# Substitutions in a minibinder against an Actinomycetes PIN domain-containing protein

The target was a PIN domain-containing protein from Actinomycetes.

Target sequence: MTQRVLVDANVLFAKTTMDWLFLLRCDNPGMFQLCATEDILAEVLANMRKKHPTAPGHVTRHRADLMRTFLDEILDDYSGDLSFTGNDPDDYHVHAAAVTCRADLLLTQNDPADFTRNPDEEVYEIIAPDEFFCLVAQSNPMCLRPIVERQLEYWQKRPRYLQLDDALTTAGCPAFGLRFREELQRLAFD

Starting binder sequence: DDEDDYMPNRLLFELYWKESGKKDFKEVVKSFVDEYDFDDIDHLLKVLAFDNLDEMYKHFKRQ

Here is the predicted structure of the unmutated complex.
Amino acid sequence: MTQRVLVDANVLFAKTTMDWLFLLRCDNPGMFQLCATEDILAEVLANMRKKHPTAPGHVTRHRADLMRTFLDEILDDYSGDLSFTGNDPDDYHVHAAAVTCRADLLLTQNDPADFTRNPDEEVYEIIAPDEFFCLVAQSNPMCLRPIVERQLEYWQKRPRYLQLDDALTTAGCPAFGLRFREELQRLAFD
Amino acid sequence: DDEDDYMPNRLLFELYWKESGKKDFKEVVKSFVDEYDFDDIDHLLKVLAFDNLDEMYKHFKRQ
Repeated sequence: MTQRVLVDANVLFAKTTMDWLFLLRCDNPGMFQLCATEDILAEVLANMRKKHPTAPGHVTRHRADLMRTFLDEILDDYSGDLSFTGNDPDDYHVHAAAVTCRADLLLTQNDPADFTRNPDEEVYEIIAPDEFFCLVAQSNPMCLRPIVERQLEYWQKRPRYLQLDDALTTAGCPAFGLRFREELQRLAFD
Repeated sequence: DDEDDYMPNRLLFELYWKESGKKDFKEVVKSFVDEYDFDDIDHLLKVLAFDNLDEMYKHFKRQ
């Protein structure tokens, strides 16, 4: 059965985690589906504007277009007034969305305690991108080489981005960064 | 602005070309620029990391 993944805004906001999430989704049809809400998308765009307040309008438009294209579902609604034991009321909507859509996984960089005091009692499992990306690579190891080759081809023309494994580590994905480096080494010896 | 240089934009264009039904590559590129609010073809080439339209065409035809 295809895994349903509810994606928190902080995963979509960071360029590195968003890029890898969408690339892995596209090369693994039927393995998992990506779900979000209009409120999650709005949070991403608001954070982008706060970071770059004078950027042209197309910058946020382009991010929205990518998210709407590569997320499998943007939920119409989620329940209000659900039981919520998390430490951060600003994360209620993410918890509620995960419950409402019956997500198997909640993909986030946040501490599980932000969403629930009792993670083992929730219908969803909380997972960080580092672990999730490693699980996808374990499930389909053959998907990595084509993605790594496309990443190298794209970024080799952008010298400030040549340190792709460092970008993964900086984005909170050190274990997946090691897996990327291993694949890069295999390409160099082939 | 470098804030719109996301690798998945290449996948977005690939999907757009496949779904558009248009067969002339340059016309598909112009349509994509207008649809997704790029400033011009040169802006799109920079975001997709291609030196020119010929390189872009060869890339997507190969895919």

All structures and binding effects described here were predicted by computation, and none was measured in a laboratory.

## The N-terminal loop and helices 1 and 3

Step 1 made the binder substitutions p.Asp4Gln, p.Leu48Trp and p.Asp51Trp, which were predicted to weaken binding greatly. Asp4 had hydrogen-bonded to target His62, Leu48 had only grazed target Tyr154, and Asp51 had formed a salt bridge with target Lys157. The variant could not be placed reliably on the target. Lost charge pairing or the bulk of the tryptophans may have been responsible. The starting design remained the incumbent.

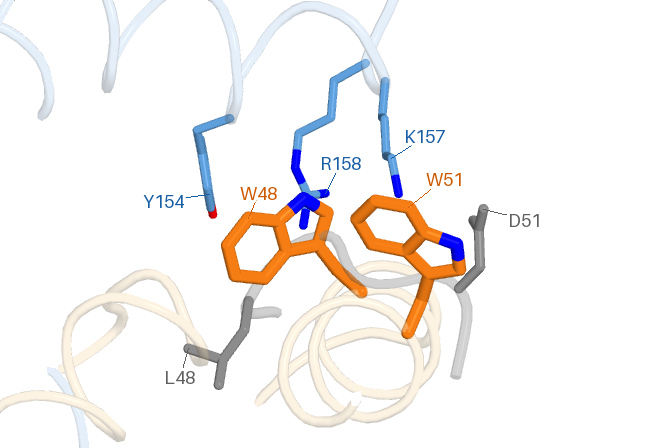
Substitutions p.Leu48Trp and p.Asp51Trp laid onto the earlier pose near target Tyr154, Lys157 and Arg158, with old side chains gray, new ones orange and target residues blue. Each close-up shows one of several predicted models, with close polar atoms joined by dashes; the text counts only contacts that most of the models share.

In step 2, p.Met7Pro, p.Pro8Leu and p.Lys46Arg were predicted to strengthen binding. At the start of helix 1, Pro7 lay against target Asp19, Tyr154 and Trp155, whereas methionine had reached Leu23, Arg150 and Tyr154. Leu8 kept the former proline's contacts with target Asp19, Phe22 and Phe70 and added Leu23, plausibly filling this largely nonpolar patch more fully. Arg46 preserved a backbone hydrogen bond to target Arg158. Nearby, binder Asp4 left target His62 and Asn9 hydrogen-bonded to it instead. All three substitutions entered the incumbent.

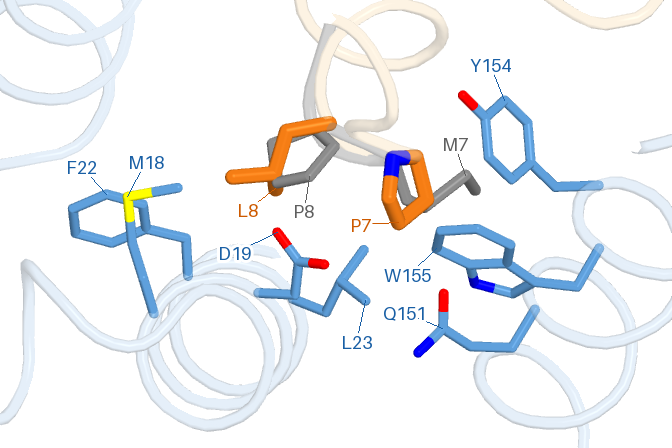
Substitutions p.Pro8Leu and p.Met7Pro among target Asp19, Phe22, Leu23, Tyr154 and Trp155.

Step 3, p.Asp4Glu, was predicted to leave binding essentially unchanged. Asp4, in the N-terminal loop, now made only marginal contact with target Tyr154, and the longer glutamate rested against target Val59. A nonpolar valine offers a carboxylate no polar partner, which may be why the contact added little. The incumbent was retained.

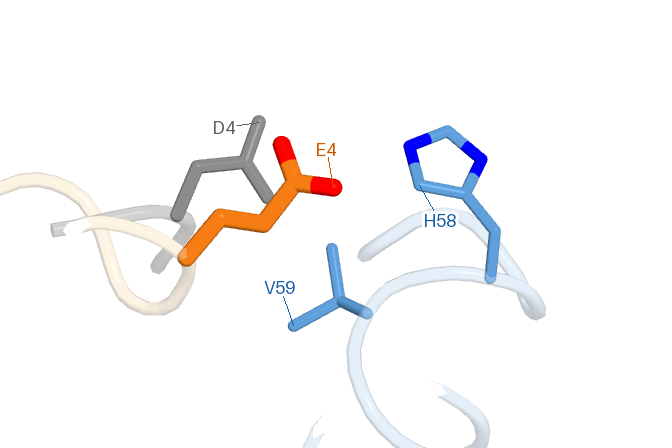
Substitution p.Asp4Glu beside target His58 and Val59.

## Helix 1 and its neighbours

Step 4 combined p.Arg10Ala, p.Leu11Phe and p.Leu48Arg, and was predicted to be very harmful. Arg10 had paired with target Glu153 and lain against Tyr154, Leu11 had contacted target Cys26 and Phe70, and Leu48 had been peripheral. No dependable model of the complex emerged. Alanine could not have supplied arginine's charge or reach, and phenylalanine may have crowded the leucine's site, but the effects were not separable. The variant was discarded.

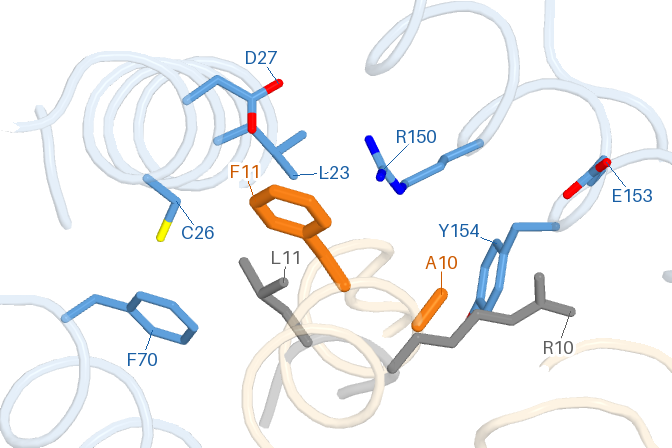
Substitutions p.Leu11Phe and p.Arg10Ala near target Cys26, Phe70, Glu153 and Tyr154.

The reversion p.Pro7Met in step 5 was predicted to be harmless, though of no clear benefit. Methionine gave up the proline's contacts with target Asp19 and Trp155, kept Tyr154, and extended to Leu23, Arg150 and Gln151. Either nonpolar side chain apparently served, suggesting that the gain in step 2 owed more to Leu8 or Arg46. Pro7 stayed in the incumbent.

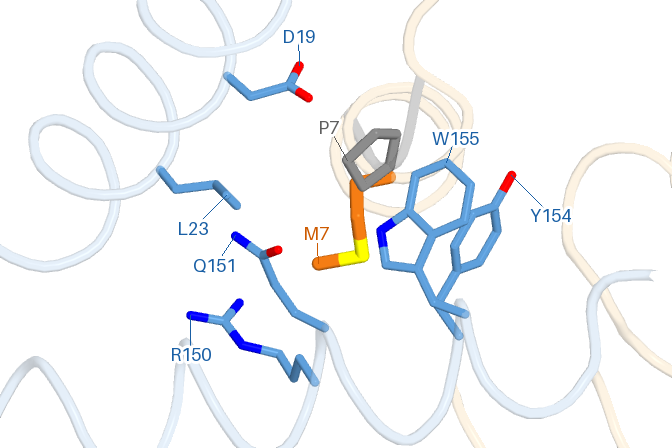
Substitution p.Pro7Met amid target Asp19, Leu23, Arg150, Gln151, Tyr154 and Trp155.

With p.Leu11Ile, step 6 was predicted to stabilize the complex. Isoleucine touched the same target residues as leucine, Cys26 and Phe70, while a few contacts elsewhere disappeared, including that of binder Leu15 with Phe70. The contacts therefore did not explain the gain, although the β-branched side chain may have fitted this nonpolar surface more closely. This variant became the incumbent.

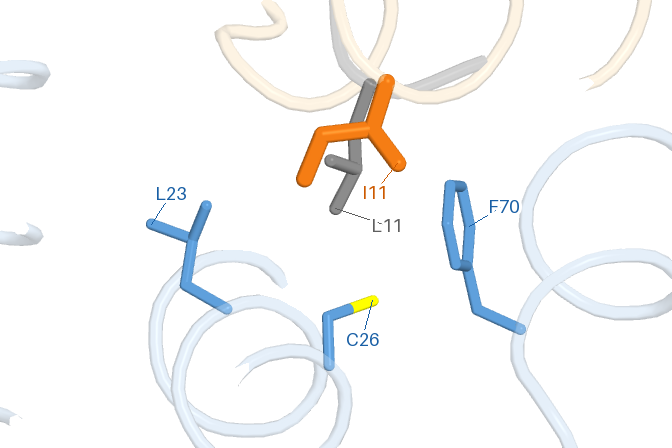
Substitution p.Leu11Ile beside target Leu23, Cys26 and Phe70.

## Aromatic and charged residues across the interface

Step 7 introduced p.Tyr6Arg, p.Ala49Glu and p.Glu55Lys, and the variant was predicted to bind much worse. Tyr6 had spread across target Lys15, Met18, His62, Arg63 and Leu66 and hydrogen-bonded to Arg63. Arginine gained a salt bridge to target Asp19, but lost most of that packing and put a positive charge near Arg63. Glu49 paired with target Arg158, whereas Lys55, in helix 4, lost the salt bridge to target Lys157. The new ion pairs evidently did not compensate for the losses, and the incumbent stood.

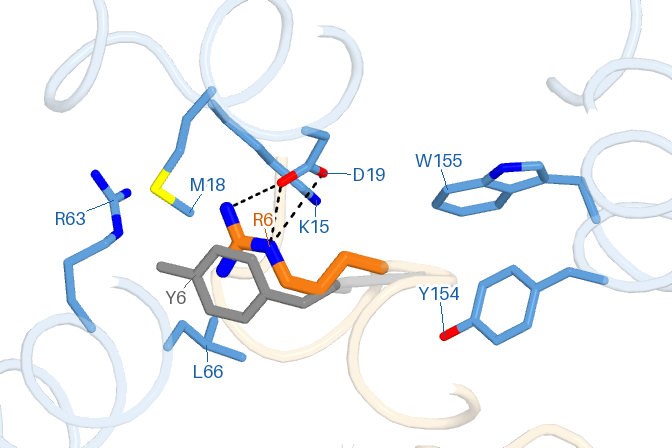
Substitution p.Tyr6Arg surrounded by target Lys15, Met18, Asp19, Arg63 and Leu66.

In step 8, p.Arg10Leu alone was predicted to destabilize the complex severely. Leucine still lay against target Tyr154 but could not form the salt bridge to Glu153. Binder Ala49 also lost its packing against Tyr154, and Asp51 its pairing with target Lys157. Arginine thus seemed to support this side of the interface in a way that a shorter, uncharged residue could not, which may also have contributed in step 4. Arg10 was kept.

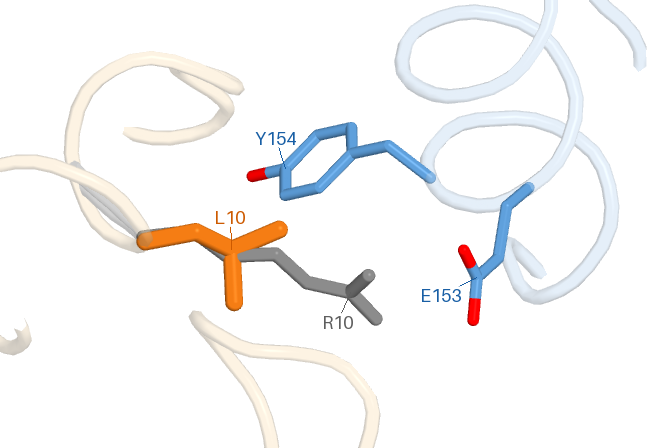
Substitution p.Arg10Leu next to target Glu153 and Tyr154.

Substitutions p.Tyr36Gln, p.Val47Leu and p.Phe50Leu, made in step 9, were predicted to weaken binding. In helix 2, Gln36 exchanged the tyrosine's packing against target Asp65 for a backbone hydrogen bond to Arg61, and binder Asp37 lost its salt bridge to that arginine. Leu47 kept a backbone hydrogen bond to target Tyr154 but not to Arg158, and Leu50 lost the phenylalanine's faint contact with target Lys157. Removing the aromatic rings may also have loosened the binder's own fold. None was adopted.

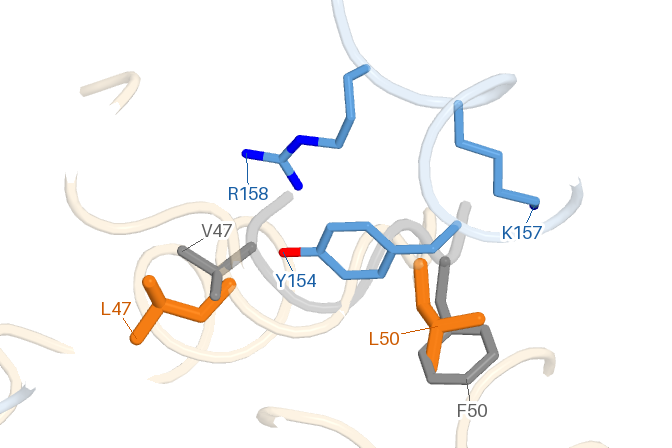
Substitutions p.Val47Leu and p.Phe50Leu near target Tyr154, Lys157 and Arg158.

Step 10, the charge reversal p.Asp39Lys, was predicted to have no appreciable effect on binding. Neither side chain at this loop position made a persistent contact with the target, which probably explained the indifference to charge. The incumbent kept Asp39.

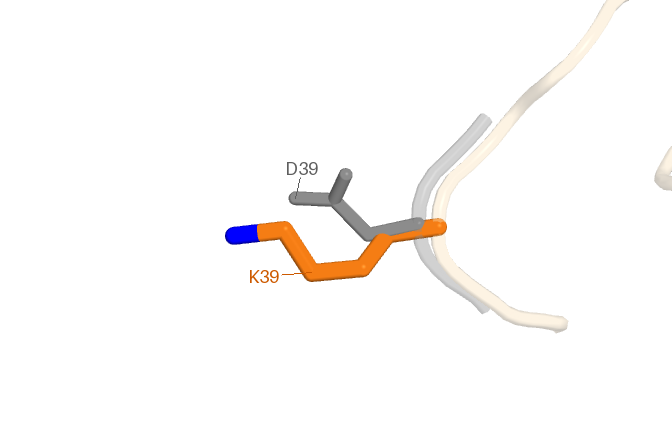
Substitution p.Asp39Lys, with no target residue close enough to be drawn.

## The N-terminal loop and the start of helix 1

Step 11 paired p.Asp4Glu with p.Asn9Phe and was predicted to be helpful. Glu4 hydrogen-bonded to target His58, whereas aspartate had hardly engaged the target. Phe9 traded the asparagine's hydrogen bond to target His62 for packing against His62 and Leu66, and binder Leu8 also reached Leu66. Because p.Asp4Glu had been neutral in step 3, the added nonpolar contact seemed the likelier cause, but Phe9 was not tested alone and Glu4 now had a different partner. Both were carried into the incumbent.

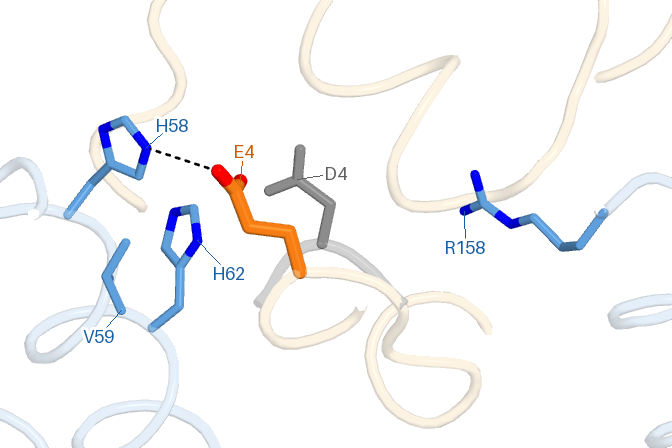
Substitution p.Asp4Glu near target His58, Val59, His62 and Arg158.

In step 12, p.Asp5Tyr was predicted to bind about as well as the incumbent. Tyrosine gave up the salt bridge to target Arg158 but packed against Tyr154, Trp155 and Arg158, and the backbone hydrogen bond to target Lys15 persisted. Aromatic packing may have offset the lost ion pair. Elsewhere, binder Arg10 replaced binder Arg62 as the partner of target Glu153, and Glu4 lost its bond to target His58. Asp5 was retained.

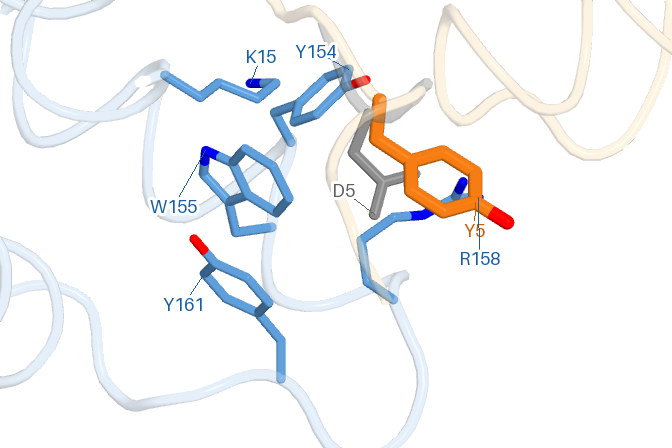
Substitution p.Asp5Tyr among target Lys15, Tyr154, Trp155, Arg158 and Tyr161.

For step 13, p.Asp5Asn with p.Phe38Leu was predicted to be harmful. Asn5 kept its contacts with target Lys15 and Trp155, but the salt bridge to Arg158 became a hydrogen bond. Leu38 scarcely reached target His62, against which phenylalanine had packed, and binder Tyr6 lost its packing against target Arg63. Since Tyr5 had been tolerated without a charge, the missing ring at position 38 was a plausible cause, although asparagine also lacked tyrosine's compensating surface. The incumbent was unchanged.

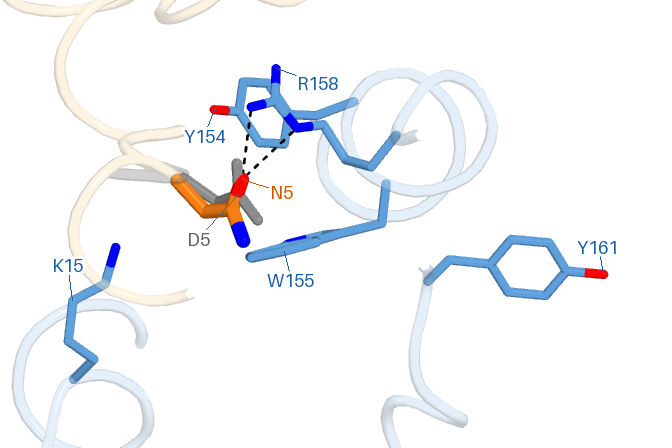
Substitution p.Asp5Asn near target Lys15, Tyr154, Trp155 and Arg158.

Step 14 made p.Glu4Gly, p.Leu8Phe and p.Phe9Val, which were predicted to weaken binding sharply. The modelling found no trustworthy binding position for this variant. Glycine removed the side chain that had bonded to target His58, and valine offered less surface to target His62 and Leu66. Phenylalanine may have been too large for the site that Leu8 had occupied among target Asp19, Phe22, Leu23, Leu66 and Phe70. These possibilities could not be distinguished, and the variant was set aside.

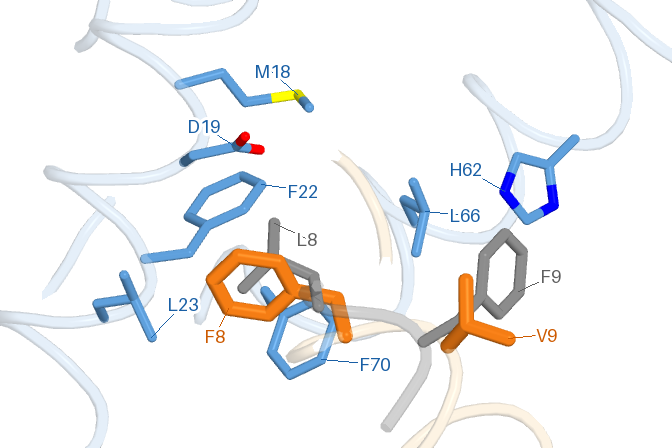
Substitutions p.Leu8Phe and p.Phe9Val near target Phe22, Leu23, His62, Leu66 and Phe70.

Together, p.Glu3Asp, p.Asp5Tyr and p.Phe9Met in step 15 were predicted to be neutral for binding. The shorter Asp3 lost the salt bridges to target Lys51 and Arg63 and only brushed the surface, while Tyr5 made the same contacts as in step 12. Met9 covered target His62 and Leu66 as phenylalanine had, suggesting that this position called for a sizeable nonpolar group but not necessarily a ring. The incumbent was kept.

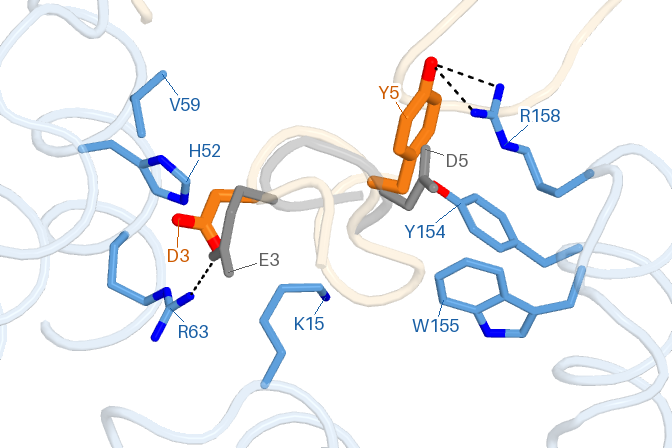
Substitutions p.Asp5Tyr and p.Glu3Asp near target Lys15, His52, Arg63, Trp155 and Arg158.

Step 16, p.Leu8Asp, was predicted to destabilize the complex greatly. Leucine had nestled against target Phe22, Leu23, Leu66 and Phe70, next to Asp19, and the variant yielded no reliable bound structure. Aspartate would presumably have lost that packing and buried a negative charge beside the target's own carboxylate. Leu8 remained.

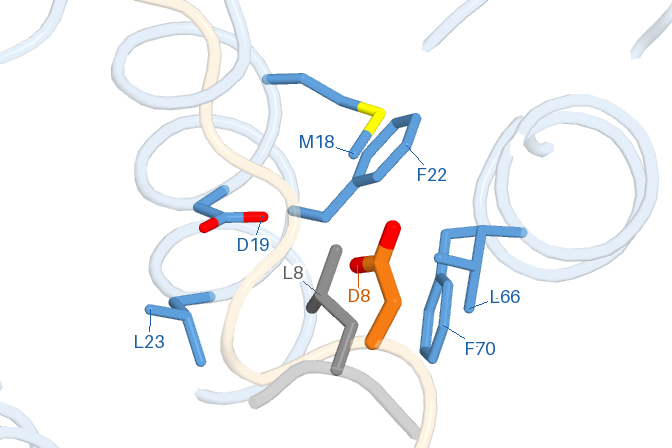
Substitution p.Leu8Asp laid onto the earlier pose among target Asp19, Phe22, Leu23, Leu66 and Phe70.

In step 17, p.Glu3Met was predicted to neither strengthen nor weaken binding noticeably. Methionine gave up the salt bridges to target Lys51 and Arg63, kept the contact with His52 and added Val59. As in step 15, these ion pairs appeared dispensable, perhaps because they lay at the solvent-exposed edge. Glu3 was retained.

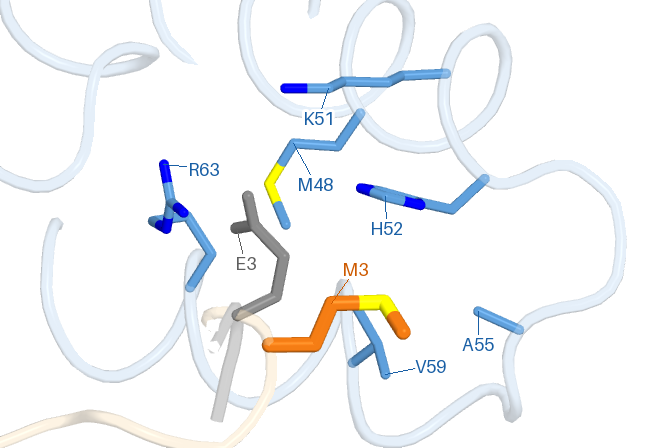
Substitution p.Glu3Met near target Lys51, His52, Val59 and Arg63.

## The complete interface

The best design was the incumbent from step 11, carrying p.Asp4Glu, p.Met7Pro, p.Pro8Leu, p.Asn9Phe, p.Leu11Ile and p.Lys46Arg. It was predicted to bind far better than the starting design, and its interface was modelled with confidence.

Final binder sequence: DDEEDYPLFRILFELYWKESGKKDFKEVVKSFVDEYDFDDIDHLLRVLAFDNLDEMYKHFKRQ

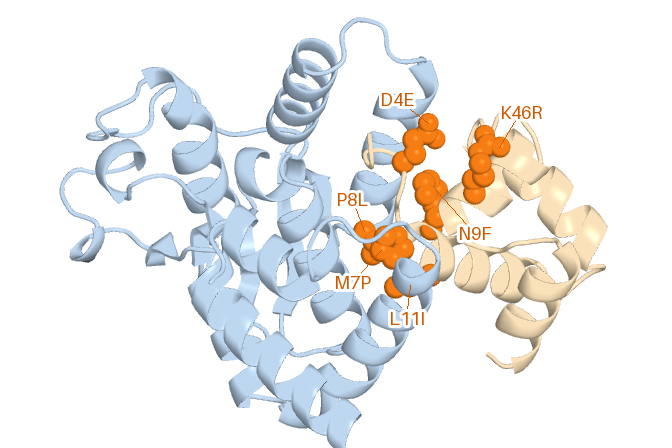
The whole final complex, with the target pale blue, the binder pale orange and the side chains that differ from the start as orange spheres.

The predictions favored nonpolar side chains on helix 1, facing target Phe22, Leu23, Cys26, Leu66 and Phe70: leucine at binder position 8, phenylalanine or possibly methionine at 9, and isoleucine at 11. They also favored arginine at 10, beside target Tyr154, although its salt bridge to Glu153 did not appear in every model.

With less certainty, since these were changed only in combinations, the predictions supported keeping binder Tyr6 against target Met18, His62, Arg63 and Leu66, the rings of Tyr36 and Phe38 near target Asp65 and His62, and acidic residues at 51 and 55 facing target Lys157. Binder positions 3, 4, 5, 7 and 39 tolerated the single substitutions tried.

The clearest changes to avoid were aspartate at position 8 and leucine in place of Arg10. Phenylalanine at 8 or 11, valine at 9, arginine at 6 and tryptophan or arginine at 48 appeared only in combinations predicted to bind much worse, and so remained suspect.